The target is a PDZ domain-containing protein from Rotaria socialis.

Target sequence: MESPRQTEGIFQYQHQSNTNERISQKWIQILGNNYEIYISDIYKPDNDTLGLALEGTIDTENGKETDTHHYIRTILPDGVIGKEGTLKPGDELLEINTQVLYGKNHMYVIEILKLFKHEIKLVCARRKIK

Starting antibody Fv, with each chain numbered sequentially: VH: QVQLVQSGAEVKKPGSSVKVSCKASGGSFGNSSSSWVRQAPGQGLEYLGWILLEPGLIKYNEKFKGRVTITADKSTSTAYMELSSLRSEDTAVYYCAREYEKEASSDEDDYWGQGTMVTVSS VL: DVVMTQSPLSLPVTLGQPASISCRSSQSLLSDFGLTELYWFQQRPGQSPRRLIYKGSNRDSGVPDRFSGSGSGTDFTLKISRVEAEDVGVYYCMQDVDNPLTFGQGTKLEIK

Predicted complex (target, then binder):
């Protein structure tokens, strides 16, 4: 199939059998110790939904836009993610299936999320409660 | 405020290639996607492919298996569609469309070029 | 590929009367993120297509409020509450839930 050439190039990142611990340590190093990393690793059958609504935000500093973030706004209880139970509203989306979404523009994030149909690993950050 | 201007009509022989350009004036490059759709005479609309202009993520209709190449040039705000190994059934008006997103889950603005007639005849 | 089936394919309407166009998909158009990926386009004679409705029921900027989209799952309807002369053209539904994007066959609206 010729139509997903650019998409396949993006997703042909070196295959690694990464442990969730290694992924978590990478993101804690990037984000700092005020965050915990949550990983939802699920299978989505045909005709089911993940049941997520995302909210994109843009930070401002001194009136200038700086960083883009993608937070989970809602989780449908009867969706695959809600049934699995790891993720919560307010979590920041970092990766799907080894694809880094952190800091990417909103249109990109939506399109990357649409590419994965069945085997889905979401990596999210949650600020620690003190 | 966005205008899309496509390259002019082309007459091509079977087996050759055509490259259609679509230049945008106004609007940003980075928060937009460009779609390509064709319409054979008297027929409906048929999708060819799509590019998210930053970072250049592309999706193709597999019906065209390797015959369609979509590219873009940021410096000129121009998207391109090239169709190779032309056949008479590729005779159609080729449209580009540009979509701009204001928010990840909200309204989009939709703009279309004027169309480019490509005629494939022996 | 997701098959989009429109009815009717030809729609003669008396000026000032309502019109209704049906679109049925071969699979649900509800995305994994809770969005309905169904779109309606209008193509007036001799013109490029123009999007009327996005994500099931939202009107695009500049689209008159006599146009409305409704439906869910696999069954969708475009309604024109009072047809005007400028509404003549061909109407297409389109899905963006699965690649490739696919259109319905089109519904030709004419004033009789």
């Amino acid at each position: 199939m010729e139509s997903p050439r650019q998409t396949e190039g993006i997703f042909q990142y070196q295959h690694q059998s990464n442990t969730n611990e290694r992924i978590s340590q990478k993101w804690i190093q990037i984000l700092g110790n005020n965050y915990e990393i949550y990983i939802s690793d699920i299978y989505k059958p045909d005709n089911d939904t993940l049941g997520l609504a995302l909210e994109g935000t843009i930070d401002t500093e001194n009136g200038k836009e700086t960083d883009t973030h993608h937070y989970i706004r809602t989780i449908l209880p009867d969706g695959v993610i809600g049934k699995e139970g790891t993720l919560k509203p307010g979590d920041e989306l970092l990766e799907i299936n080894t694809q880094v979404l952190y800091g990417k523009n909103h249109m990109y994030v939506i399109e990357i999320l649409k590419l994965f149909k069945h085997e889905i690993k979401l990596v999210c950050a949650r600020r620690k409660i003190k | 405020q966005v205008q899309l201007v496509q390259s002019g009509a082309e007459v091509k022989k079977p087996g050759s290639s055509v490259k259609v350009s679509c230049k945008a004036s106004g609007g940003s490059f980075g928060n937009s996607s460009s779609s390509w759709v064709r319409q054979a005479p008297g027929q409906g609309l048929e999708y060819l492919g799509w590019i998210l202009l930053e970072p250049g993520l592309i999706k193709y209709n597999e019906k065209f298996k390797g015959r369609v190449t979509i590219t873009a040039d940021k410096s000129t705000s121009t998207a391109y569609m090239e169709l190779s190994s032309l056949r008479s059934e590729d005779t159609a008006v080729y449209y580009c469309a540009r979509e701009y997103e204001k928010e990840a889950s909200s309204d989009e603005d939709d703009y279309w070029g004027q169309g480019t007639m490509v005629t494939v005849s022996s | 590929d997701v098959v989009m089936t429109q009815s009717p394919l030809s729609l003669p309407v008396t000026l000032g009367q309502p019109a209704s166009i049906s679109c049925r998909s071969s699979q649900s158009l509800l995305s994994d993120f809770g969005l309905t990926e169904l779109y309606w386009f209008q193509q007036r004679p001799g013109q490029s297509p123009r999007r009327l409705i996005y994500k099931g029921s939202n009107r695009d900027s500049g689209v008159p409020d006599r146009f409305s989209g409704s439906g869910s799952g696999t069954d969708f309807t475009l309604k024109i509450s009072r047809v005007e002369a400028e509404d003549v053209g061909v109407y297409y539904c389109m899905q963006d839930v699965d690649n490739p994007l696919t259109f319905g066959q089109g519904t030709k609206l004419e004033i009789k």

All structures and binding outcomes here are computed predictions, and none was measured.

The first mutant changed H:Pro55 to Tyr and L:Gly34 to Leu (H: and L: mark the heavy and light chains, and target residues have no prefix). The proline had rested on Tyr108, while the glycine had only grazed Leu52. There was reason to expect much stronger binding from the pair, and this mutant became the parent, the base for further mutations. The pose shifted. H:Tyr55 lay against Lys104, Asn105 and Tyr108 and hydrogen-bonded to the Asn105 backbone, while L:Leu34 covered Gly51, Leu52, Ala53 and Leu76. Both larger side chains probably buried more surface, though their contributions could not be separated.

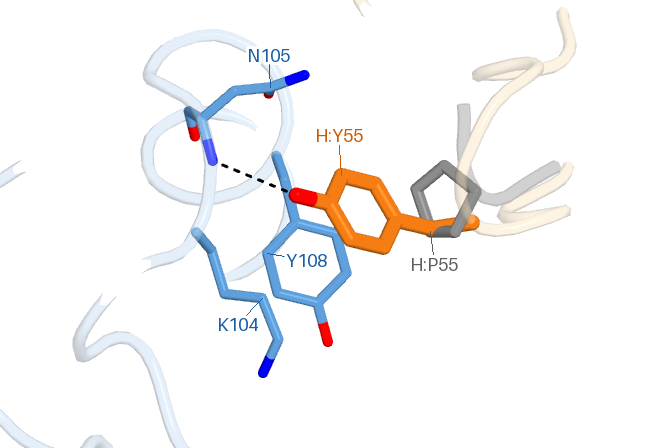
H:Pro55 to Tyr beside Lys104, Asn105 and Tyr108, with the old side chain gray, the new one orange and target residues blue. The close-ups each come from a single predicted structure, whose polar contacts are dashed; a bond that most other predictions lack is treated as absent in the text.

In CDR-H3, H:Ser106 to Asp replaced a residue with no consistent target contact. According to the prediction, this mutant bound far better than the parent, and it took the parent's place. The aspartate formed a hydrogen bond with the target's His106, and L:Phe33 gained contact with Ile110. A carboxylate reaches farther than a serine hydroxyl and accepts hydrogen bonds well, which likely suited the histidine.

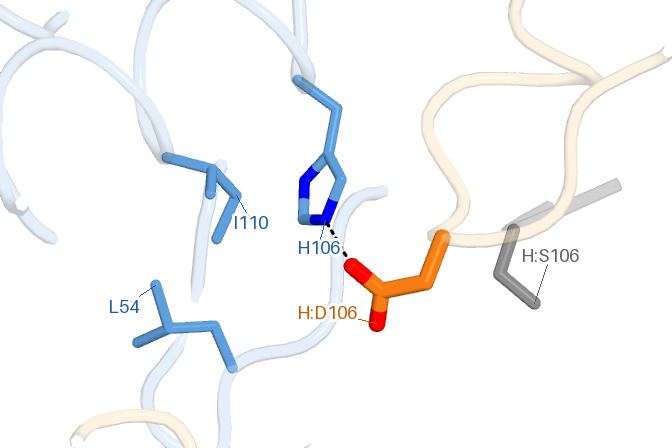
H:Ser106 to Asp, with the target's Leu54, His106 and Ile110.

H:Tyr100 to Met was paired with H:Glu101 to Leu. The tyrosine had brushed Met107, while the glutamate had sat against Asn105, His106 and Met107, hydrogen-bonding to the backbone of the latter two. The mutant probably bound worse, going by the model, and was set aside. H:Met100 had no lasting contact, H:Leu101 only skimmed Met107 and Glu111, and H:Ala104 lost its hold on Gly56, Ile58 and His106. His106 and Met107 begin a helix, where exposed backbone NH groups welcome a carboxylate, so leucine's inability to bond there was a plausible cost.

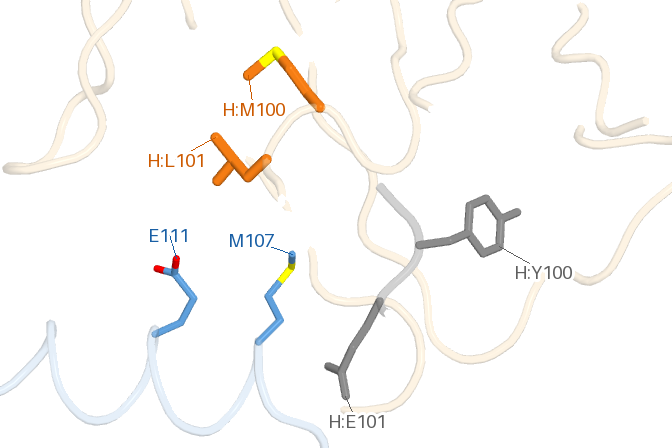
H:Tyr100 to Met and H:Glu101 to Leu near Met107 and Glu111, with the old binder overlaid on the new pose.

H:Ser33, in CDR-H1, had made only glancing contact with Met107. The binder was modified through H:Ser33 to Val, and its predicted affinity fell sharply, so the serine stayed. Valine pressed against Met107, but H:Tyr55 lost its packing with Asn105 and L:Phe33 drew away from Ile110. The branched side chain may have been too bulky here, gaining a local contact while unsettling the wider fit.

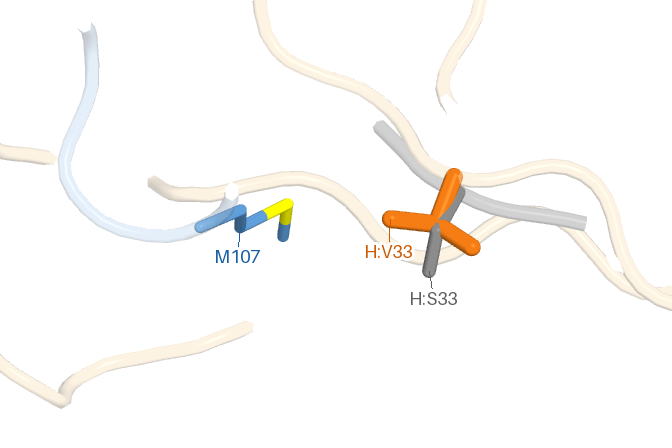
H:Ser33 to Val next to Met107.

The next mutant combined H:Glu101 to Asp with L:Leu34 to Asn. The glutamate had bonded to the start of the helix, and the leucine had covered Gly51, Leu52, Ala53 and Leu76. There was reason to expect much weaker binding, and neither mutation was kept. H:Asp101 touched Met107 but made neither backbone hydrogen bond, presumably because it was too short. L:Asn34 formed a main-chain hydrogen bond with Leu52, yet lay against only Ala53 and Leu76, bringing a polar group to a largely nonpolar patch. Either change could have been costly.

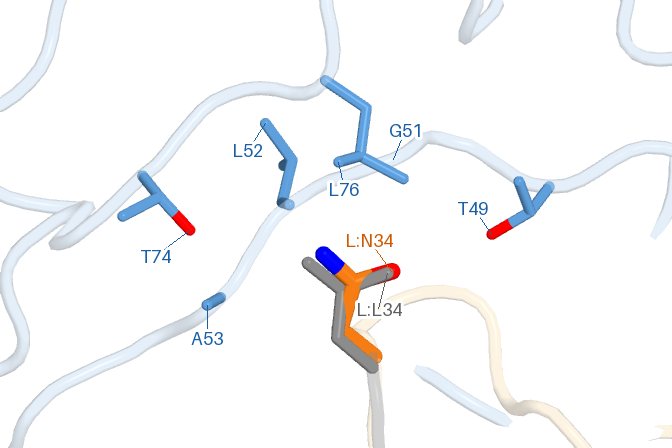
L:Leu34 to Asn among Gly51, Leu52, Ala53 and Leu76.

L:Phe33 to Ile altered a CDR-L1 residue that had leaned on Leu50, Ile110 and Leu113. According to the prediction, the mutant bound about as well as the parent, which was retained. Isoleucine kept Ile110 and exchanged the other contacts for Leu52. This hydrophobic patch apparently had no particular need for an aromatic ring.

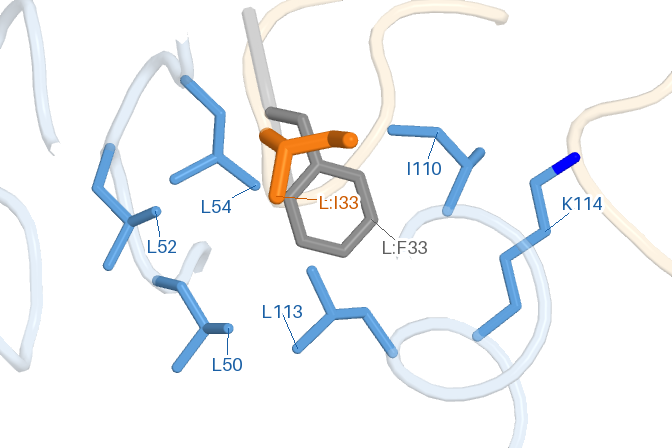
L:Phe33 to Ile, with Leu50, Leu52, Ile110 and Leu113.

L:Leu34 to Lys came with L:Asp96 to Asn. The leucine had occupied the patch around Leu52, and the aspartate had formed a salt bridge and a backbone hydrogen bond with Lys114 while sitting near the like-charged Glu111. The modelled mutant probably bound far worse, and it was dropped. L:Lys34 preserved leucine's contacts and added hydrogen bonds to Leu52 and Thr74. L:Asn96 kept the backbone bond and removed the repulsion, but gave up the salt bridge. That loss, the cost of placing a charge against nonpolar residues, or both may have outweighed the new bonds.

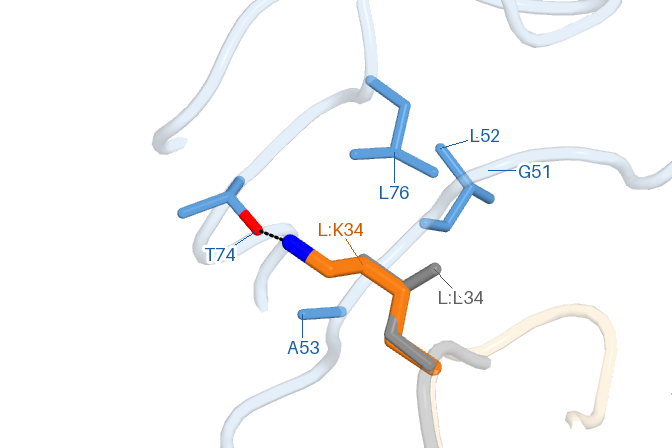
L:Leu34 to Lys beside Gly51, Leu52, Ala53, Thr74 and Leu76.

H:Glu101 to Tyr changed only the residue that had bonded to the backbone of His106 and Met107. With this mutation, computed affinity fell steeply, and the parent stood. Tyrosine rested on Met107 without either hydrogen bond. The loop found other contacts with Thr57, Ile58 and Asn105, but H:Ala104 lost its bond to His106. As a single mutation, this was direct support for the glutamate's importance, most likely as a cap on the helix.

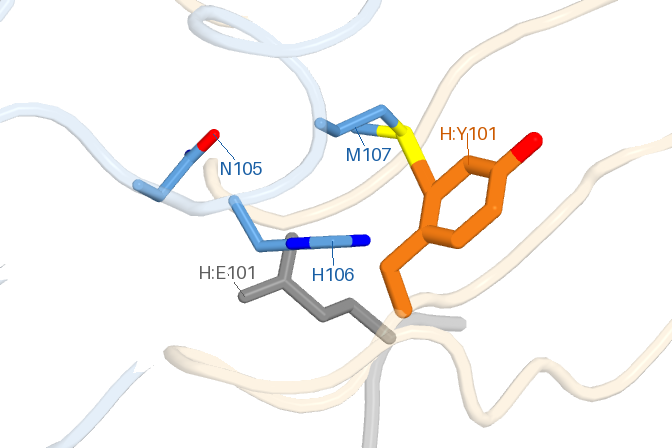
H:Glu101 to Tyr at Asn105, His106 and Met107.

H:Glu99 to Tyr and L:Glu37 to Trp replaced acids that had lightly touched Met107 and Lys114, respectively. There was reason to expect weaker binding from the pair, so both glutamates remained. H:Tyr99 still only grazed Met107, while L:Trp37 settled against Ile110 and Lys114. The contacts did not explain the decline, although removing negative charge near Lys114 may have contributed.

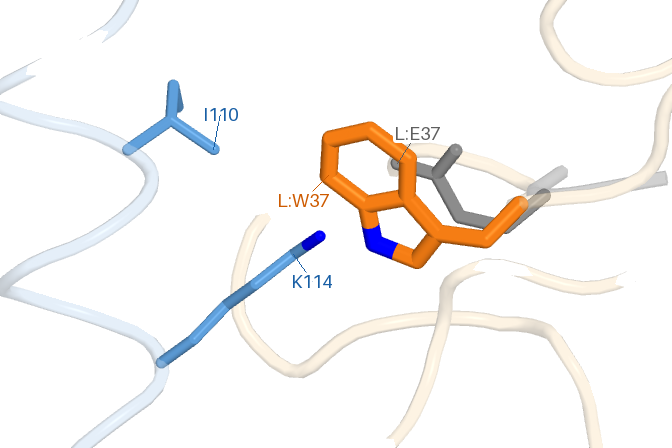
L:Glu37 to Trp near Ile110 and Lys114.

H:Trp50 to Arg was tried with L:Phe33 to Thr. The tryptophan had lain against Glu111, and the phenylalanine against Leu50, Ile110 and Leu113. According to the prediction, this mutant bound better, and it became the new parent. H:Arg50 formed a salt bridge with Glu111, and L:Thr33 touched Leu54 and Ile110. H:Leu52 and H:Lys59 gained contacts along the helix, while some packing on Met107 was lost. Giving Glu111 an oppositely charged partner was a plausible source of the gain, but neither mutation was tested alone.

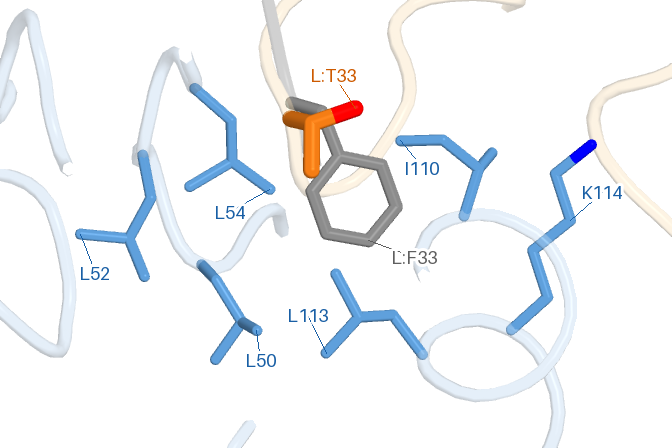
L:Phe33 to Thr, with Leu50, Leu54, Ile110 and Leu113.

Another mutant joined H:Glu108 to Gly with L:Asp32 to Tyr. The glutamate had just reached Met107. The aspartate had formed a salt bridge with Lys44 and hydrogen bonds with the backbone of Leu50, Gly51 and Leu52. This mutant probably bound worse, by the model's estimate, and was not carried forward. H:Gly108 made no regular contact. L:Tyr32 hydrogen-bonded to Lys44 and reached Leu113, Lys114 and Phe116, but the salt bridge and the bond to Leu52 disappeared, as did a salt bridge that the parent made between L:Glu37 and Lys114. The extra packing seemingly could not replace those charge pairs.

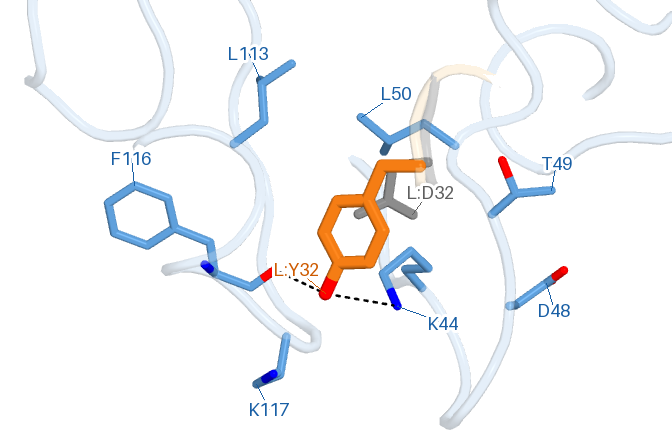
L:Asp32 to Tyr among Lys44, Thr49, Leu50, Leu113 and Phe116.

In CDR-L3, L:Val97 had made faint contact with Lys114. The binder was modified through L:Val97 to Trp, and its predicted affinity held about steady, leaving the parent in place. The tryptophan merely skirted Asn47, Lys114 and Lys117, suggesting that this polar edge offered no pocket for a large ring.

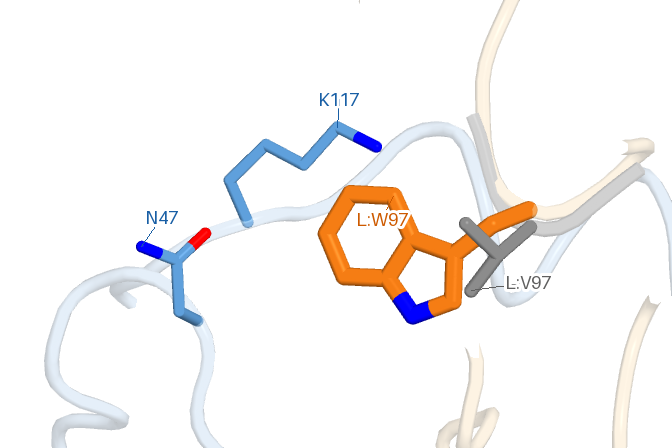
L:Val97 to Trp near Asn47 and Lys117.

H:Glu101 to Gln was combined with L:Thr33 to Ile. The glutamate had held the backbone of His106 and Met107, and the threonine had touched Leu54 and Ile110. There was reason to expect weaker binding, and the parent was kept. L:Ile33 met the same residues as threonine, whereas H:Gln101 lay against His106 and Met107 without the hydrogen bonds. That made glutamine the likelier cause, since it has glutamate's length but lacks the charge that suits the start of a helix.

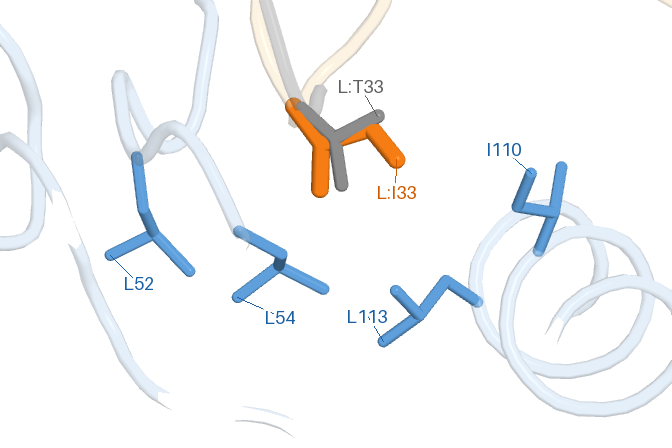
L:Thr33 to Ile beside Leu52, Leu54, Ile110 and Leu113.

L:Asp32 to Trp and L:Thr33 to Met changed neighbors in CDR-L1. The aspartate had engaged Lys44 and the backbone from Leu50 to Leu52, while the threonine had rested on Leu54 and Ile110. According to the prediction, the mutant bound far worse than the parent, and it was discarded. L:Trp32 contacted Lys44 and Leu50 and hydrogen-bonded to Thr49 and Leu113, but lost the salt bridge and the original backbone bonds. L:Met33 touched Leu54 and Leu113. As with tyrosine, a large ring appeared to be a poor substitute for aspartate's polar network, though methionine may have shared the blame.

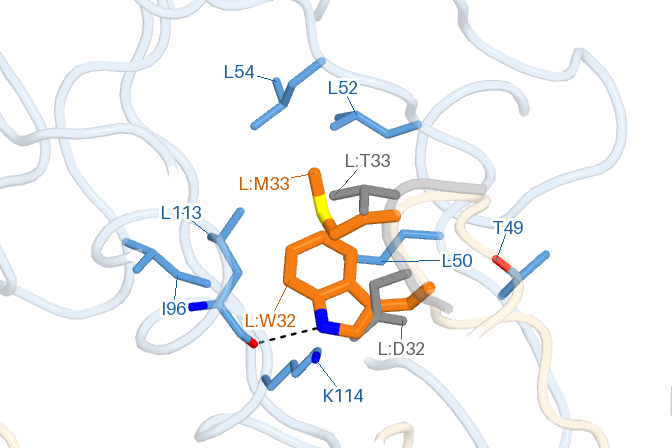
L:Asp32 to Trp and L:Thr33 to Met, with Thr49, Leu50, Leu52, Leu54 and Leu113.

H:Gly30 to Tyr was paired with H:Ala104 to Asn. The glycine's backbone had bonded to Asn105, and the alanine had sat on Gly56 and Ile58 with its backbone bonded to His106. The mutant probably bound about equally well, going by the model, so the parent remained. H:Tyr30 added packing against Asn105, and H:Asn104 reached Thr68 and hydrogen-bonded to Thr57, His69, His70 and His106, while H:Asn31 lost its bond to Asn105. The new polar contacts may only have repaid the cost of displacing water.

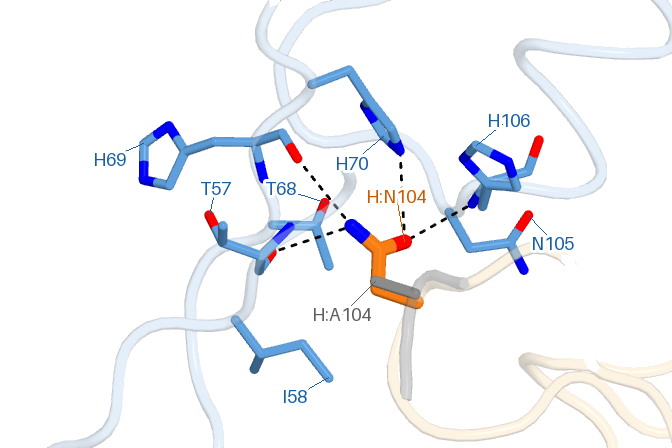
H:Ala104 to Asn among Thr57, Ile58, Thr68, His69, His70 and His106.

The best design overall carried H:Trp50 to Arg, H:Pro55 to Tyr, H:Ser106 to Asp, L:Phe33 to Thr and L:Gly34 to Leu. It was predicted to bind far better than the start, with a confidently modelled interface.

Final sequence: VH: QVQLVQSGAEVKKPGSSVKVSCKASGGSFGNSSSSWVRQAPGQGLEYLGRILLEYGLIKYNEKFKGRVTITADKSTSTAYMELSSLRSEDTAVYYCAREYEKEASDDEDDYWGQGTMVTVSS VL: DVVMTQSPLSLPVTLGQPASISCRSSQSLLSDTLLTELYWFQQRPGQSPRRLIYKGSNRDSGVPDRFSGSGSGTDFTLKISRVEAEDVGVYYCMQDVDNPLTFGQGTKLEIK

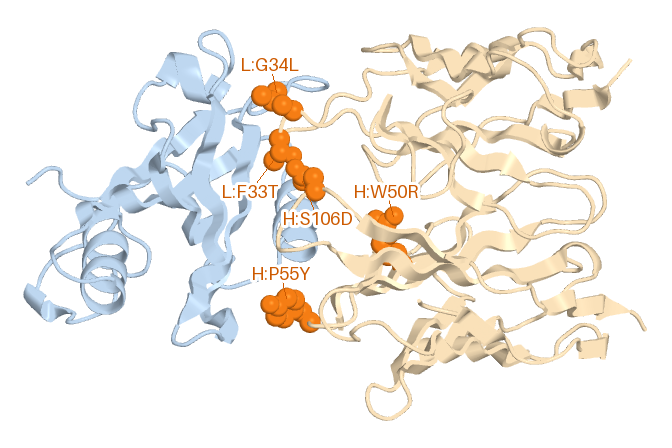
The whole final complex, with the target pale blue, the binder pale orange and the side chains that differ from the start as orange spheres.

Against this target, the predictions favored polar partners placed precisely along the helix that begins at His106. They preferred glutamate at H:101 for the exposed backbone and aspartate at H:106 for the histidine, both supported by single mutations. Farther along, the favored design matched charges, with H:Arg50 and H:Lys59 at Glu111, L:Glu37 and L:Asp96 at Lys114, and L:Asp98 at Lys117 just beyond the helix. H:Tyr55 supplied an aromatic surface for Lys104, Asn105 and Tyr108.

Around the Leu52 strand, the predictions favored a short acid at L:32 for Lys44 and the nearby backbone, and nonpolar leucine at L:34, although that evidence came from paired mutations. L:33 was more forgiving, accommodating phenylalanine, isoleucine or, alongside H:Arg50, threonine.

The predictions argued against replacing H:Glu101, enlarging H:Ser33 to valine, putting large rings at L:32 or polar side chains at L:34, and removing the acids facing Lys114. Extra bulk at L:97, H:30 and H:104 brought no computed benefit, and added contacts generally did not make up for a lost salt bridge or helix cap.